Substitutions in an antibody Fv modelled against a DUF4296 domain-containing protein

The target was a DUF4296 domain-containing protein from Methanocorpusculum.

Target sequence: MPDYKIYIPEAKAPVLYQFKEQFGKDASGMIVDFIENALRHAGSSETITCSADQIHQTYFGDIESEKAFLYLFETRESAKLAIKNRLDALYQKHPDIYLDVLAQFKEKYPNLAKITGINQ

Starting Fv: VH: EVQLVESGGGLVQPGGSLRLSCAASGFTFSSRAIHWVRQAPGKGLEWVAYIFPNTGRTYYADSVKGRFTISADTSKNTAYLQMNSLRAEDTAVYYCARLVIPGLDEEGDYWGQGTLVTVSS VL: DIQMTQSPSSLSASVGDRVTITCRASQSINDNLAWYQQKPGKAPKLLIYSASTLQSGVPSRFSGSRSGTDFTLTISSLQPEDFATYYCQQNYNGLYTFGQGTKVEIK

Structure prediction before any mutation:
Amino acid sequence: MPDYKIYIPEAKAPVLYQFKEQFGKDASGMIVDFIENALRHAGSSETITCSADQIHQTYFGDIESEKAFLYLFETRESAKLAIKNRLDALYQKHPDIYLDVLAQFKEKYPNLAKITGINQ
Amino acid sequence: EVQLVESGGGLVQPGGSLRLSCAASGFTFSSRAIHWVRQAPGKGLEWVAYIFPNTGRTYYADSVKGRFTISADTSKNTAYLQMNSLRAEDTAVYYCARLVIPGLDEEGDYWGQGTLVTVSS
Amino acid sequence: DIQMTQSPSSLSASVGDRVTITCRASQSINDNLAWYQQKPGKAPKLLIYSASTLQSGVPSRFSGSRSGTDFTLTISSLQPEDFATYYCQQNYNGLYTFGQGTKVEIK
């Protein structure tokens, strides 16, 4: 039985450990099935393409509501900084779609956009 | 205060090479894209390239791809434009700049004074 | 690849005139257009970004607007210091494109 090694970033390791704990010996087969499904959809804009919707979900999908997000921070300035850091990371990684994702952010989270100085 | 100062311009023959420098101060150099923009004598502005100094990611205009390389040295707060296989149409004043990014910047653009590159026989 | 068509190439106007300069994008760029002013021997100066947001310190006689892919810079009452060349610039696709410029001269 061949062994294959994949680097897992330390920040993602807890997800892998919980997956292995829950599924035991089936975990490896489930991972391979996921990879096969992803490869079957390779070359399709619907499966591998980094759309603005997918990137928005990656950077802001954890925000259930603006009030819940703001509750996590002691001040409006610290909440502003958290959003600015996400926007900076987004711009550096996806400059070609940054403005589309920013437009979606402004529409979905108008009060957070106001706090960060993103008007319109 | 934010400052960008270009240097390294001069006269060079076609097919030659030249390296421009952009010394930056007054902001966190590694966290901002640094751009090169050029202007041929009597002509309009043309964007050339930019780099993210902290990641090294680079982007180029089609007119210079394969001939120009933008780089950065964060220990010196300096960006560079290596220009190879120079042509007469590369004759221009070259500016470095930090351009406004909606959502991230509240202070606007910063531009250097420009440095002249002349490509002539 | 996104092209910006700026018009007119030049114009002559008198102090006090209303001046209008246009740019058209070859595709939708939403509001992602900036206007620059450049005087001879100087670096460009940002006037407006995001189509209509006036940069701090820029006089209110400058304004920008969008209709679809058509963008307009307006100077409501031209002043002597406004004789310059104006450029539009898009940055929608992570790359940058300037229009060819509009020179505003004294009539």

All structures and outcomes were computed, with each verdict resting on a score for the predicted interface rather than on an experiment.

The first candidate combined heavy-chain R57K with light-chain N91H (each chain is numbered sequentially). R57, in CDR-H2, had only grazed target K93, while N91, in CDR-L3, had packed against target L99. The pair was predicted to strengthen binding and became the current lead. K57 formed a salt bridge with target D96, and H91 hydrogen-bonded to the D96 backbone while still touching L99. Light-chain N32 gained a hydrogen bond to target D100 as light-chain Y92 lost contact with it. Engaging the loop around D96 probably helped, although neither substitution could be credited alone.

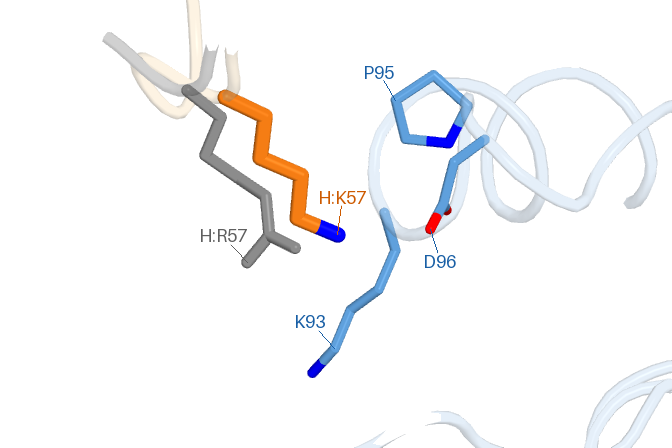
Heavy-chain R57K near target K93, P95 and D96, with the old binder laid onto the new pose; the old side chain is gray, the new one orange and the target residues blue. These views use one predicted model apiece and draw its polar contacts as dashes; the text follows the consensus of the predictions, so the two can differ.

Light-chain N32S shortened a CDR-L1 residue that had packed on target L99 and hydrogen-bonded to D100. Computed binding went down. Serine scarcely reached L99 and no longer bonded to D100, and light-chain H91 lost its bond to the target D96 backbone. Light-chain Y92 regained some packing on D100, apparently too little to compensate for the shorter reach.

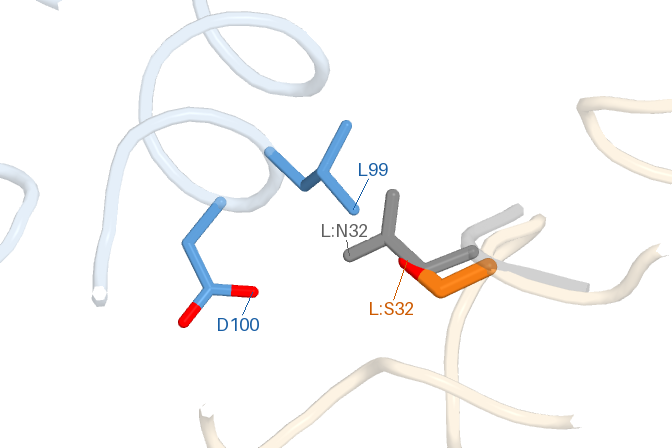
Light-chain N32S beside target L99 and D100.

Heavy-chain F52Q replaced a CDR-H2 ring that had rested against target Y91, Q92 and P95. The modelled interaction got weaker. Glutamine made a hydrogen bond to Q92, but the packing disappeared and the pose shifted, breaking the hydrogen bonds from heavy-chain A33 to target Y91, light-chain N32 to target D100 and light-chain H91 to target D96. The broad, nonpolar ring seemed to seat the antibody in a way that a flexible amide could not.

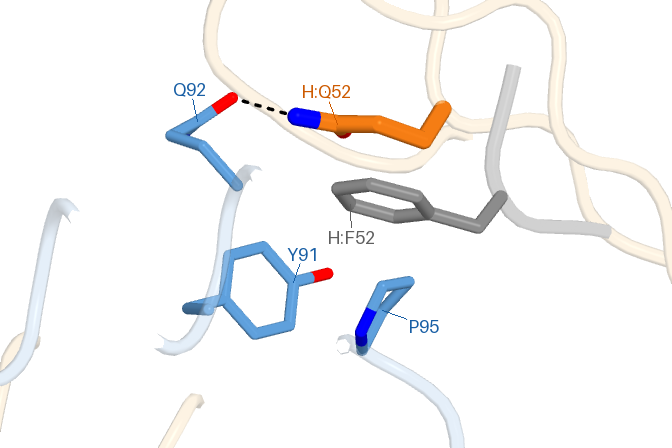
Heavy-chain F52Q with target Y91, Q92 and P95.

Heavy-chain T55M was paired with light-chain N32Q. T55 had lain at the fringe of target Q92, and N32 had contacted target L99 and D100. This candidate was far inferior by the score. M55 only brushed target Q92 and K93. Q32 kept the asparagine's contacts and added a hydrogen bond to the L99 backbone, while light-chain H91 again lost its bond to target D96. These modest changes did not explain so large a drop.

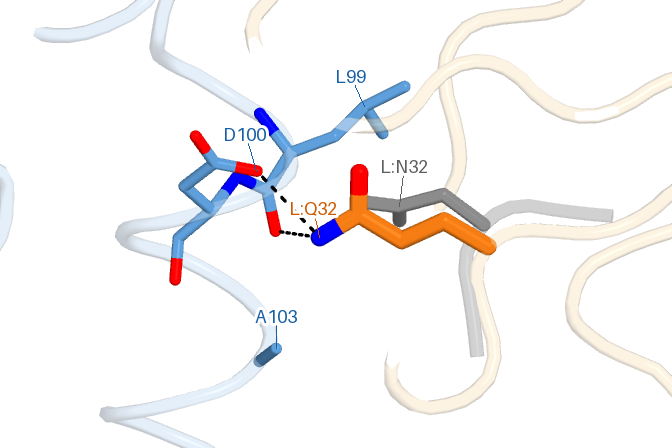
Light-chain N32Q with target L99, D100 and A103.

Light-chain N32K/G94L altered the same contact with target L99 and D100, together with a CDR-L3 glycine whose backbone had hydrogen-bonded to that of target D96. By the model, the candidate was much less likely to bind. No reliable pose emerged, so new contacts could not be assigned. Leucine may have crowded the close backbone approach that glycine allowed, or lysine may have fitted poorly beside L99.

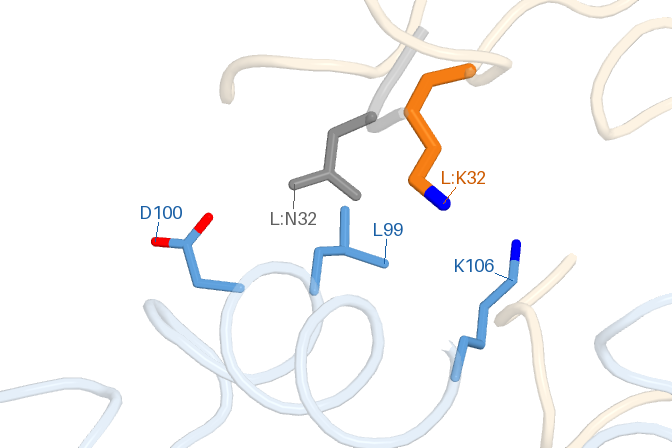
Light-chain N32K shown with target L99, D100 and K106.

Heavy-chain L104P changed the CDR-H3 leucine that had nestled among target L87, D88, Y91 and Y98. Computed binding fell sharply, and the model could not place the antibody with confidence. Proline has less reach than leucine and restricts the backbone, so it probably both vacated this largely hydrophobic patch and distorted the CDR loop.

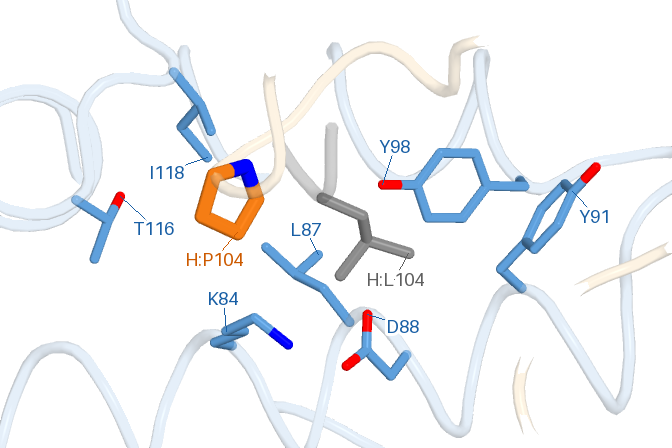
Heavy-chain L104P shown with target K84, L87, D88, Y91, Y98, T116 and I118.

In heavy-chain Y50R/G103T, the tyrosine had made only marginal contact with target P95 and D96, and the glycine had hydrogen-bonded through its backbone to target K84. The modelled interaction became much weaker. R50 formed a salt bridge with D96, T103 kept the K84 bond and packed on target L102 and I118, and heavy-chain E106 paired with K84. However, heavy-chain A33 lost its bond to target Y91, and packing was lost between heavy-chain Y59 and target D96 and between light-chain N30 and target A103. The new contacts may have come at the expense of the overall fit.

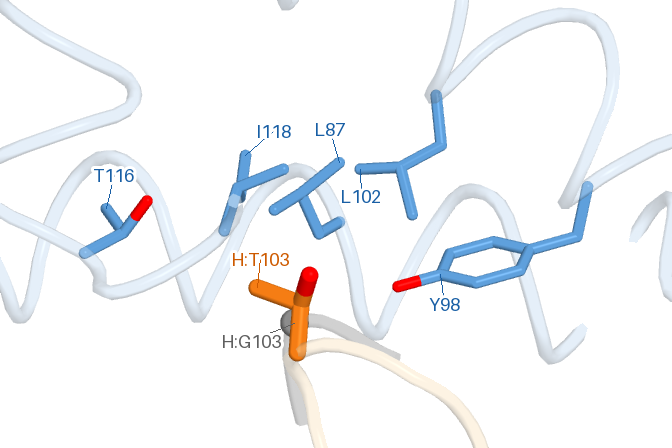
Heavy-chain G103T among target L87, Y98, L102, T116 and I118.

Heavy-chain S31D/L104F involved a CDR-H1 serine whose backbone had bonded to target Q92 and the leucine lying against target L87, D88, Y91 and Y98. The combination was predicted to weaken binding. D31 preserved the backbone bond, and F104 touched the same residues as leucine, plus target K84. The contacts offered no clear cause; either the added charge or the bulkier ring could have been responsible.

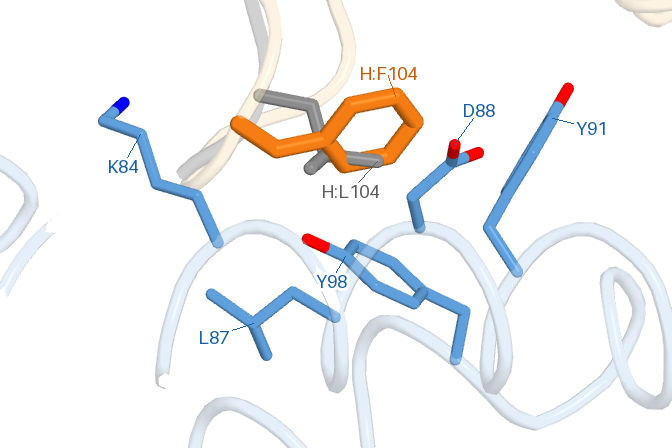
Heavy-chain L104F with target K84, L87, D88, Y91 and Y98.

Heavy-chain F52N/L104P replaced both the ring on target Y91, Q92 and P95 and the leucine on target L87, D88, Y91 and Y98. The candidate scored far below the current lead and had no dependable pose. L104P alone had behaved the same way, so the result said little about asparagine at position 52.

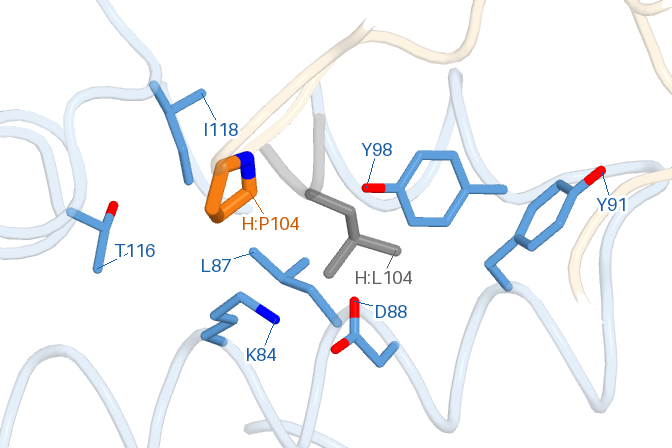
Heavy-chain L104P, here accompanied by F52N, shown with target K84, L87, D88, Y91, Y98, T116 and I118.

Heavy-chain Y59R exchanged a CDR-H2 tyrosine that had packed on and hydrogen-bonded to target D96. Computed binding went up, and this candidate became the current lead. R59 formed a salt bridge with D96, although light-chain N32 lost its hydrogen bond to target D100. A charged partner apparently suited the aspartate better than a neutral hydroxyl did from this position.

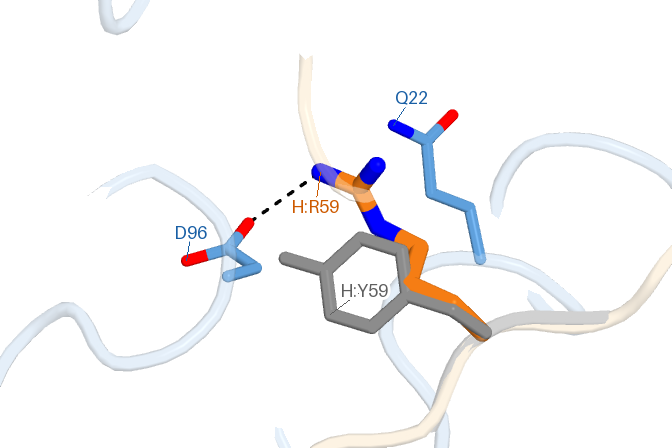
Heavy-chain Y59R with target Q22 and D96, the old binder laid onto the new pose.

Heavy-chain R32Y/Y50V came next. R32 had hardly touched target Y91, whereas Y50, in the current lead, packed on target D96 and hydrogen-bonded to its backbone. The model rated this candidate far less likely to bind and found no trustworthy pose. Losing the ring at position 50 was a plausible cause, but R32Y might also have disturbed CDR-H1.

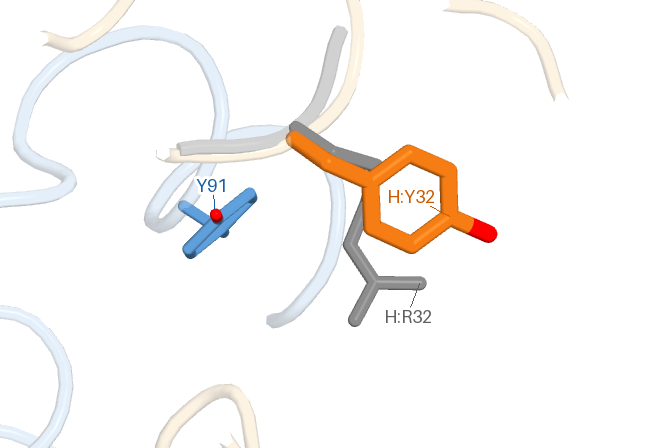
Heavy-chain R32Y near target Y91, with the variant laid onto the earlier design's pose.

Heavy-chain S31Y enlarged the serine whose backbone had bonded to target Q92. It was predicted to weaken binding greatly. Tyrosine kept that bond and added packing on Q92, so the contacts left the loss unexplained. Both candidates carrying a larger residue here fared worse, suggesting a preference for a small side chain.

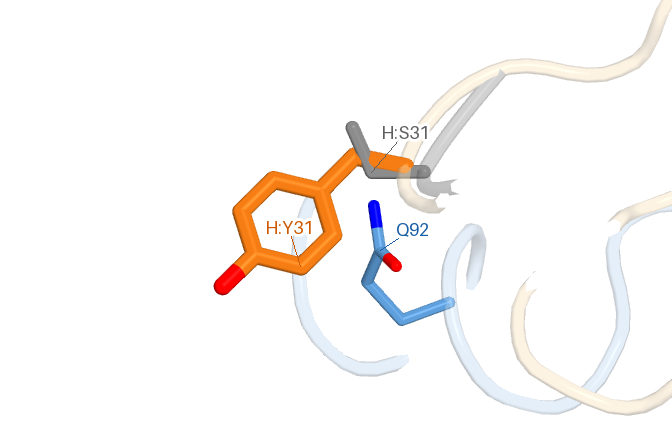
Heavy-chain S31Y beside target Q92.

Heavy-chain Y50K put lysine in place of the tyrosine that had packed on target D96 and bonded to its backbone. The modelled interaction weakened markedly. K50 made a salt bridge with D96, heavy-chain N54 bonded to target Q92, and heavy-chain E106 paired with target K80. Yet heavy-chain K57 lost its packing on D96, and light-chain N32 and H91 lost their bonds to the backbones of target L99 and D96, respectively. With heavy-chain K57 and R59 already nearby, another positive charge probably added little and did not replace the ring's support.

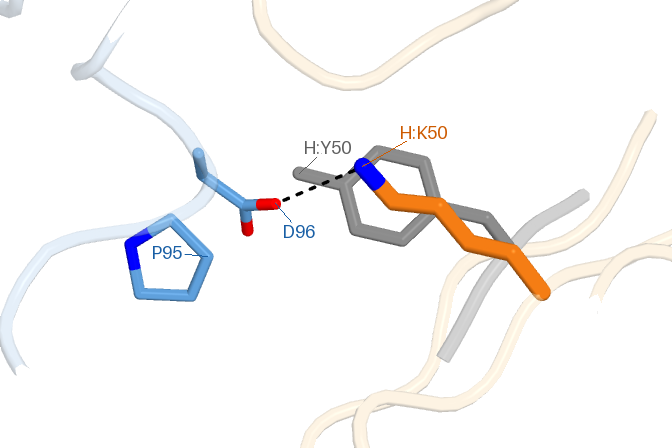
Heavy-chain Y50K with target P95 and D96.

Heavy-chain Y50F removed only the hydroxyl from the same tyrosine, which had contacted target D96 through packing and a bond to its backbone. The candidate was superior by the score and became the current lead. F50 kept the packing without the hydrogen bond. Considered alongside the arginine, valine and lysine candidates, this suggested that the ring was the useful feature, and that the hydroxyl may have cost more to bury than its bond returned.

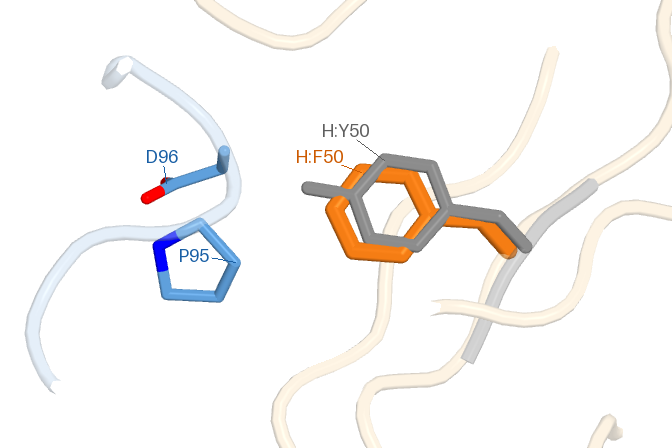
Heavy-chain Y50F with target P95 and D96.

The best design overall therefore carried heavy-chain Y50F/R57K/Y59R and light-chain N91H. Its interface was modelled with confidence, and its predicted binding was far stronger than that of the starting Fv.

Final Fv: VH: EVQLVESGGGLVQPGGSLRLSCAASGFTFSSRAIHWVRQAPGKGLEWVAFIFPNTGKTRYADSVKGRFTISADTSKNTAYLQMNSLRAEDTAVYYCARLVIPGLDEEGDYWGQGTLVTVSS VL: DIQMTQSPSSLSASVGDRVTITCRASQSINDNLAWYQQKPGKAPKLLIYSASTLQSGVPSRFSGSRSGTDFTLTISSLQPEDFATYYCQQHYNGLYTFGQGTKVEIK

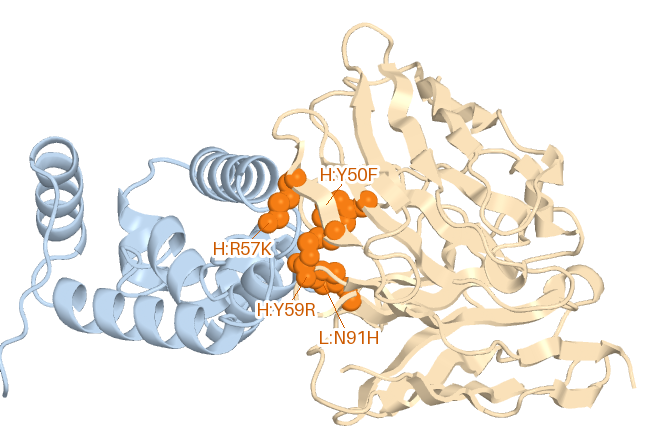
The whole final complex, with the target pale blue, the binder pale orange and the side chains that differ from the start as orange spheres.

Taken together, the predictions favored surrounding target D96 with positive side chains at heavy-chain 57 and 59, a phenyl ring at heavy-chain 50, and hydrogen bonds to its backbone from light-chain H91 and G94. On the helical surface, they favored an aromatic residue at heavy-chain 52 against target Y91 and Q92, and leucine at heavy-chain 104 against target L87, D88, Y91 and Y98. Heavy-chain I101 and P102, which were never varied, extended this packing over target Y91, Y98 and L99. Beside target L99 and D100, the preferred arrangement was light-chain H91 with asparagine at light-chain 32.

The model disfavored proline at heavy-chain 104, a polar amide at 52, a positive charge at 50, tyrosine at 31, and serine at light-chain 32. Replacing heavy-chain G103 or light-chain G94 also looked risky, though each was changed only in combination. Extra contacts did not guarantee better predicted binding: a salt bridge to target D96 helped from heavy-chain 59, but not from heavy-chain 50, where it displaced an aromatic ring.